Nanobody design against a Myxococcia VOC domain-containing protein

The target is a VOC domain-containing protein from Myxococcia: MPISGYDHVALPAKNPEALIAFYKKLGMPILYEEQWRAGKLPAFAVQVGPHAKLNFHDPKLWQDAGFEARGPTAEPGCGDLCFVFDGTIEEAEALIRAAGAEIAYGPFDQPGGADAGRREGTSVYTRDPDGNLVELMTYPAVGRDSAMALLPREPKG

The starting nanobody, numbered sequentially rather than by an antibody scheme: QVQLQESGGGLVQAGGSLRLSCTYSGQTSDIAVVGWFRQAPGKERETVATILMSKGGTQYADAVKGRFTISRDNAKDTVYLEMNSLKPEDTAVYYCASLLNGGRQGDYSNWGQGTQVTVSS

All structures and changes in binding described here are computed predictions, not experimental observations.

Round 1 makes T58Y/N101D/Q105R in the starting nanobody, and the result is expected to be a stronger binder. Binder position 58 keeps its backbone hydrogen bond with target D109, while the new tyrosine also lies against target D109 and E120 and hydrogen bonds to E120. Like the glutamine it replaces, binder R105 rests on target I103 and bonds to the backbone of target G106. It adds a salt bridge with target E93 and backbone pairing with target I103 and A104, though it comes close to the like charge of target R97. Binder D101 only grazes target Y105 and R127. The new contacts at 58 and 105 plausibly explain the gain, but the pose shifts too, and no mutation is tested alone. This design becomes the incumbent, on which further mutations are made.

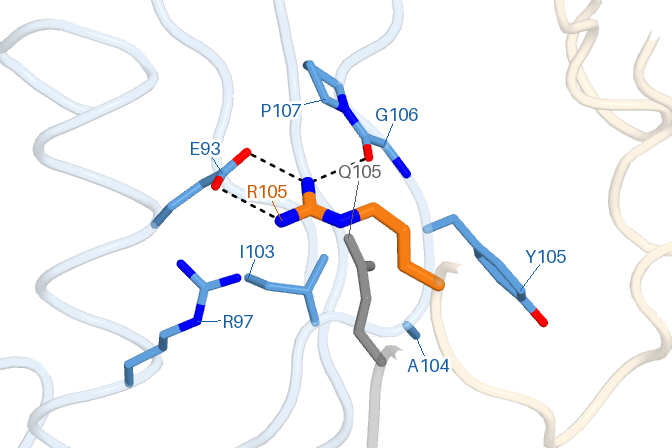
Q105R beside target E93, R97 and I103 through P107, with the old side chain in gray, the new one in orange and target residues in blue. The close-ups each come from a single predicted structure, whose polar contacts are dashed; the text goes by what most predictions agree on, which may be fewer bonds.

Round 2, L52V/G56D/L99S, is predicted to weaken binding greatly. In the incumbent, binder L52 sits against target F108 and Y125, binder L99 sits against target Y105, and binder G56 has no consistent contact. The variant cannot be placed reliably on the target, so its contacts are unknown. Shortening one leucine and swapping the other for a small polar serine probably strips hydrophobic cover from these aromatic rings.

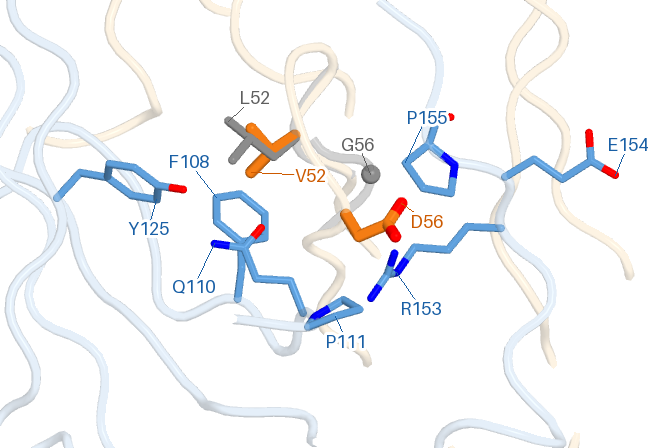
L52V/G56D overlaid on the incumbent's pose, near target F108, Q110, P111 and Y125.

In round 3, Y58V/D101I/G102S ranks far lower than the incumbent. No dependable binding mode emerges. Valine lacks the ring and hydroxyl that binder Y58 presents to target D109 and E120, which is a likely cost. Binder D101 and G102 only brush target Y105 and R127 beforehand, but losing a charge and a flexible glycine could still disturb the CDR3 loop.

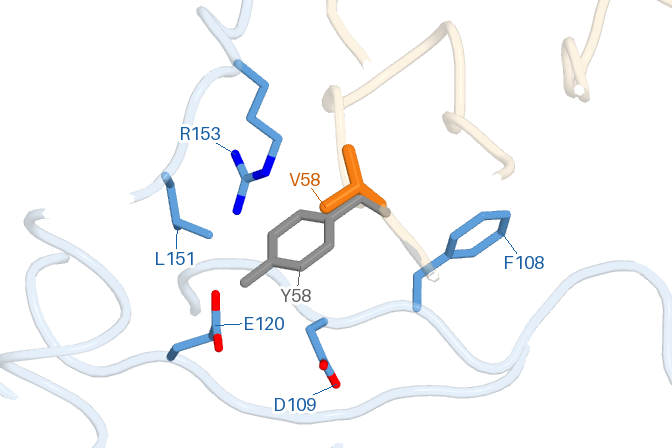
Y58V superimposed on the incumbent's pose, with target F108, D109 and E120.

Round 4 tries G102D/G103T, which is expected to reduce affinity. Binder G102 lightly touches target Y105 and R127, and the backbone of binder G103 hydrogen bonds to R127; neither replacement holds a steady contact. Binder D101 gains a hydrogen bond to target Y105 and a salt bridge with target R127. However, binder R105 loses its backbone pairing with target I103 and A104, and binder K55 loses its hydrogen bond to target Y125. The glycines may permit a loop shape that matters more than the added salt bridge.

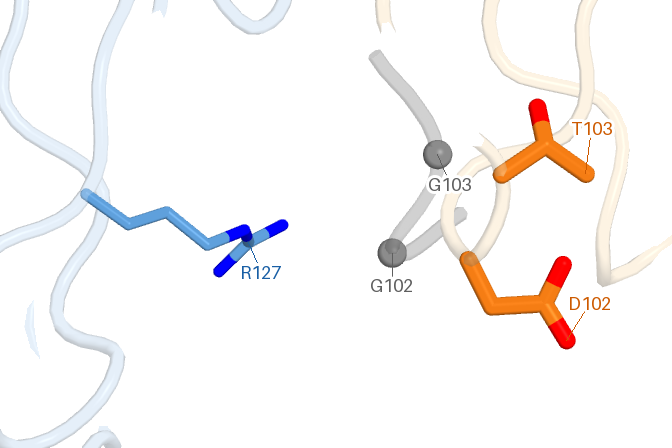
G102D/G103T shown with target R127.

With L52Q/Y58A, the round 5 variant is predicted to bind much more weakly. Glutamine brings a polar amide to where binder L52 meets target F108 and Y125, and alanine removes the ring that lies along target D109 and E120. The variant's placement is uncertain, but both mutations plausibly take packing away from CDR2.

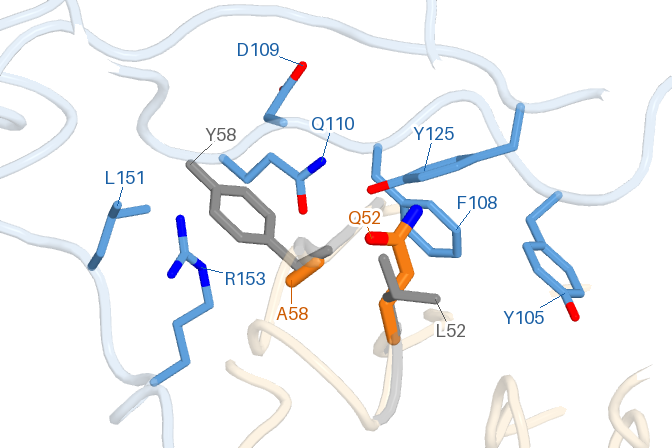
L52Q/Y58A laid onto the incumbent's pose, among target Y105, F108, D109 and Y125.

Round 6 introduces Y58V/G102T and is expected to give a much weaker binder. Binder V58 retains the backbone hydrogen bond with target D109 but none of the tyrosine's other contacts, and binder T102 loses the glycine's light touch on target Y105 and R127. The pose shifts, bringing binder L52 against target Y105, binder K55 against target Q110, and binder D101 into a salt bridge with target R127. Meanwhile, binder R104 loses its salt bridge with target E102, and binder R105 loses both its bridge with target E93 and its backbone bond with target I103. The backbone bond at 58 appears insufficient to hold the incumbent's arrangement, although either mutation could cause the shift.

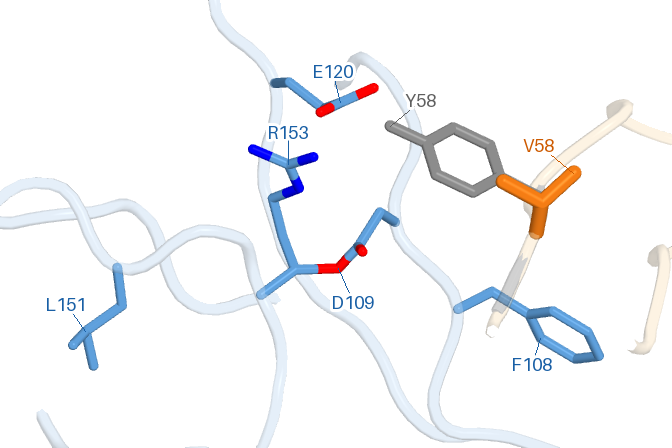
Y58V next to target F108, D109 and E120.

G57D/Y58L, in round 7, is predicted to weaken binding sharply. Binder G57 skims target F108, D109 and Q110, so an aspartate there may crowd the strand and repel D109. Leucine at binder 58 is hydrophobic but cannot reproduce the tyrosine's hydrogen bond to target E120. These readings rest on the incumbent's structure, since the variant has no trustworthy pose.

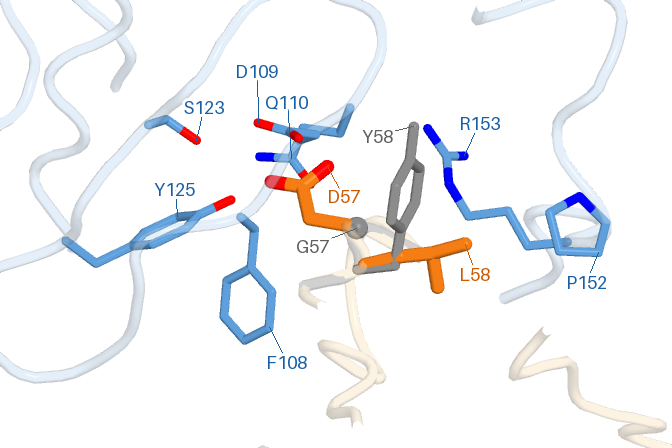
G57D/Y58L overlaid on the incumbent's pose, beside target F108, D109 and Q110.

Round 8 tests T50P/I51T, which ranks far lower. Both original binder residues make only glancing contact with target F108, and the variant is not placed with any certainty, so the contacts do not explain the size of the loss. One possibility is that proline, which lacks a backbone NH, and the loss of a hydrophobic isoleucine distort the strand leading into binder L52.

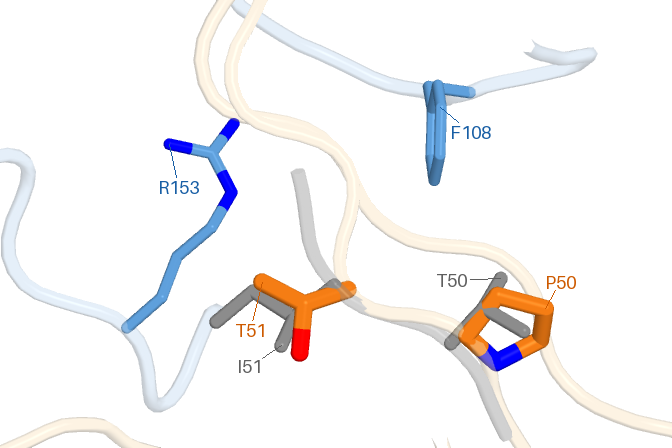
T50P/I51T set on the incumbent's pose, with target F108 and R153.

In round 9, S54I/G57D/Y58R is expected to reduce affinity substantially. Binder S54 has no stable contact to lose, and the variant's contacts cannot be assigned. Aspartate again replaces the small glycine beside target D109. Arginine at binder 58 might seem suited to the acidic target D109 and E120, but in this combination a complementary charge apparently does not stand in for the tyrosine.

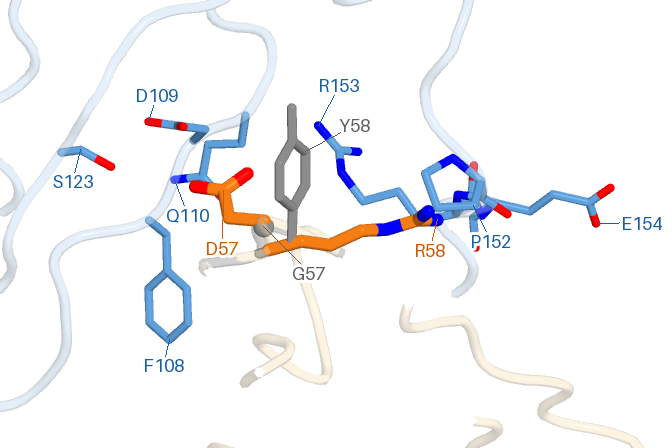
Y58R and G57D superimposed on the incumbent's pose, near target F108, D109, Q110 and S123.

The round 10 design, V33P/Y58T/R105Y, is expected to be a far weaker binder. It settles into no clear position on the target. Proline may distort the site where binder V33 meets target Y105 and F108, threonine gives up the ring at binder 58, and tyrosine at binder 105 cannot form a salt bridge with target E93. The starting design does dock with T58, so that reversion is unlikely to be the whole explanation.

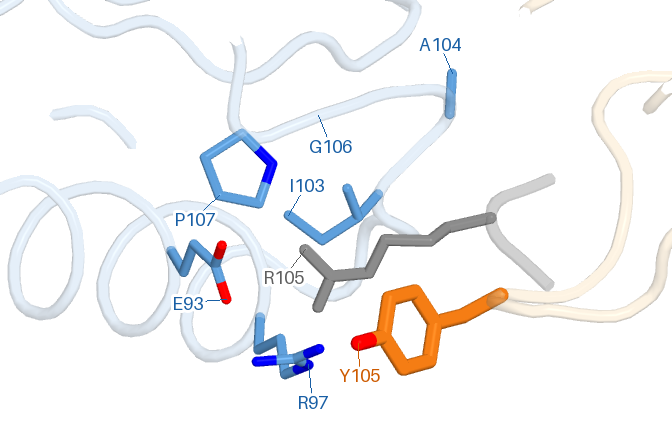
R105Y laid onto the incumbent's pose, with target E93, R97, I103, A104 and G106.

Round 11 makes I51V/L52V/D101S, and this variant is predicted to bind far more weakly. Its pose is unresolved. In the incumbent, binder I51 has only marginal contact with target F108, as does binder D101 with target Y105 and R127, whereas binder L52 is seated against target F108 and Y125. As in round 2, valine may be too short for that site, though the accompanying mutations could contribute.

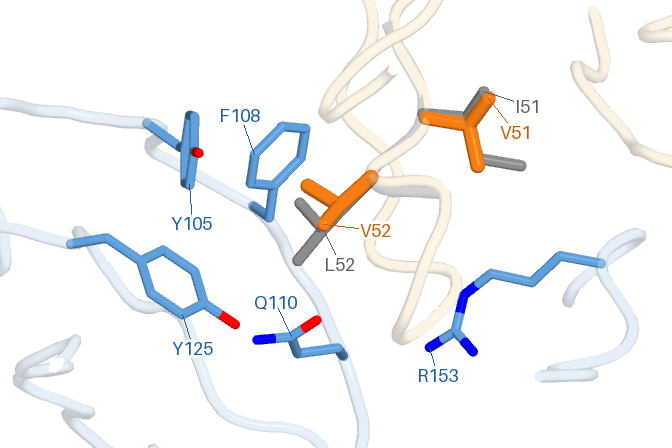
I51V and L52V overlaid on the incumbent's pose, near target Y105, F108, Q110 and Y125.

L52Y/Y58L/R105Y follows in round 12 and ranks much lower. No reliable complex is obtained. Tyrosine may be too bulky where binder L52 fits against target F108 and Y125. The other mutations remove the hydroxyl that binder Y58 offers target E120 and the charge that binder R105 offers target E93, suggesting that large side chains are not interchangeable here.

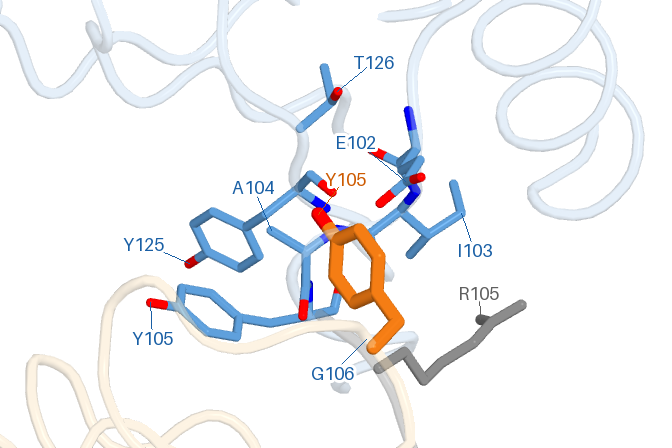
R105Y set on the incumbent's pose, alongside target E102 through G106, Y125 and T126.

Round 13, L52V/G56K, is expected to reduce affinity greatly. The binding mode is again uncertain. Binder G56, which makes no lasting contact, has now been replaced by each charge, both times alongside L52V. That points to poorer packing against target F108 and Y125, or to a need for glycine in the CDR2 turn, more than to a charge preference. The round 1 design remains the incumbent.

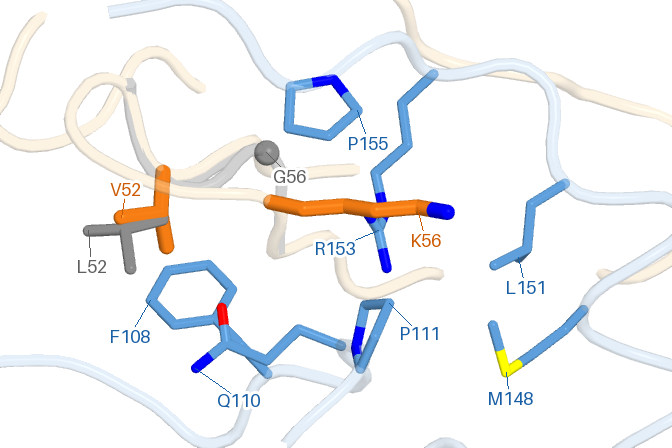
L52V/G56K superimposed on the incumbent's pose, with target F108, Q110, P111 and R153.

Round 14, T50N/R104L, is expected to enhance affinity. Binder N50 just brushes target F108, as the threonine does. Binder L104 still lies against target E102 but gives up the arginine's salt bridge, and the backbone of binder G102 gains a hydrogen bond to target Y105. The salt bridge thus seems dispensable, and CDR3 may sit better against the target, but the contacts do not reveal which mutation is responsible. Both are carried forward in the new incumbent.

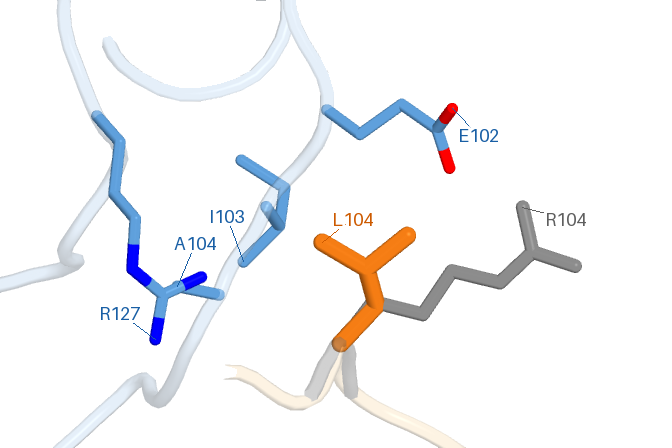
R104L beside target E102, I103, A104 and R127.

In round 15, Y58T/G103T/L104R is predicted to weaken binding markedly against this incumbent. Binder T58 keeps only the backbone bond with target D109. Binder T103 loses the bond to target R127 and merely grazes target A104, while the restored binder R104 scarcely reaches target E102. Binder K55 trades its hydrogen bond to target Y125 for a salt bridge with target D80. The backbone bonds from binder G102 to target Y105 and from binder R105 to target A104 also disappear, so both CDR2 and CDR3 seem to loosen.

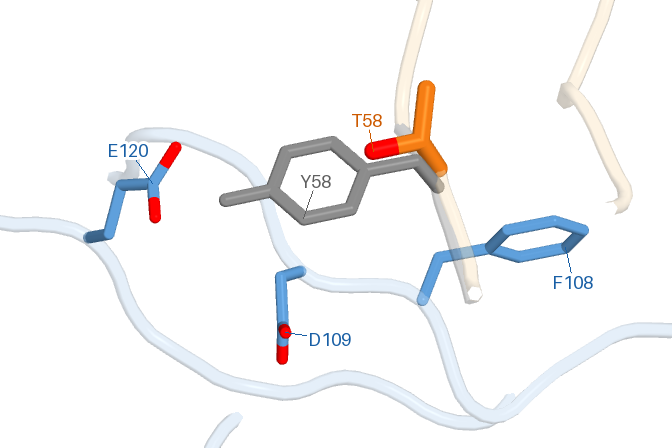
Y58T with target F108, D109 and E120.

Round 16 applies N50T/G103T/R105Y, and the variant is predicted to bind much more weakly. Binder position 50 keeps its faint contact with target F108, but binder T103 again lacks the bond to target R127. Binder Y105 only leans on target G106, without the arginine's salt bridge to target E93 or backbone pairing with target I103 and A104. Binder G102 loses its bond to target Y105. Elsewhere, binder K55 bridges to target D80 and rests against target Y125 instead of hydrogen bonding to it, and the backbone of binder G57 bonds to target Q110. These CDR2 additions apparently fail to offset the CDR3 losses, and the incumbent stands.

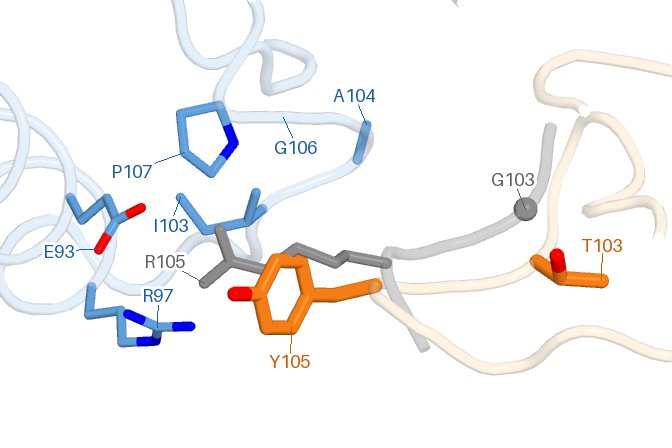
R105Y and G103T near target E93, R97, I103, A104, G106 and P107.

The best design comes from round 14 and carries T50N/T58Y/N101D/R104L/Q105R. It ranks far higher than the starting nanobody, and its interface is predicted with moderate confidence.

Its sequence is: QVQLQESGGGLVQAGGSLRLSCTYSGQTSDIAVVGWFRQAPGKERETVANILMSKGGYQYADAVKGRFTISRDNAKDTVYLEMNSLKPEDTAVYYCASLLDGGLRGDYSNWGQGTQVTVSS

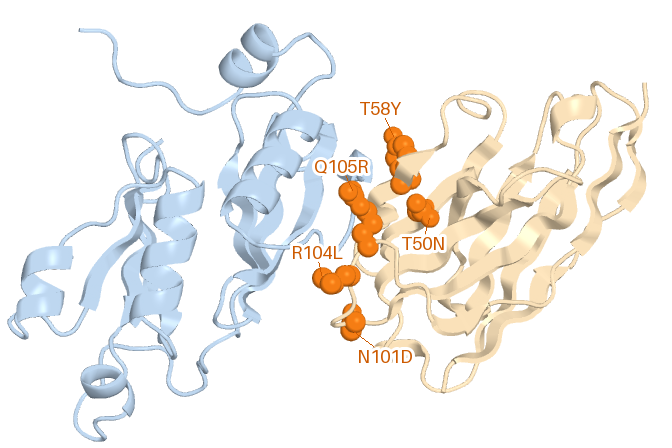
The whole final complex, with the target in pale blue, the binder in pale orange and the side chains that differ from the start as orange spheres.

The predictions favor a binder that covers target Y105, F108 and Y125 with aliphatic side chains, here binder A32, V33, L52 and L99, and pairs its backbone with the target's at I103, A104 and D109. At binder 58 they favor tyrosine, which supplies a ring for packing and a hydrogen bond to target E120. At binder 105 they favor arginine, whose long, charged side chain reaches target E93. Glycines at binder 102 and 103 appear to let the loop backbone bond to target Y105 and R127, while binder 104 can be hydrophobic, at least alongside N50. Binder K55 engages target Y125 and E135, and binder Q59 meets target P107, but neither is varied.

The predictions disfavor designs that make binder L52 shorter, polar or aromatic, replace binder Y58 or R105, add side chains at binder glycines 56, 57, 102 or 103, or put proline at binder 33 or 50. Because every round combines mutations, each of these preferences is an inference. Across the rounds, a newly gained salt bridge does not rescue predicted affinity when the CDR3 backbone loses hydrogen bonds to the target.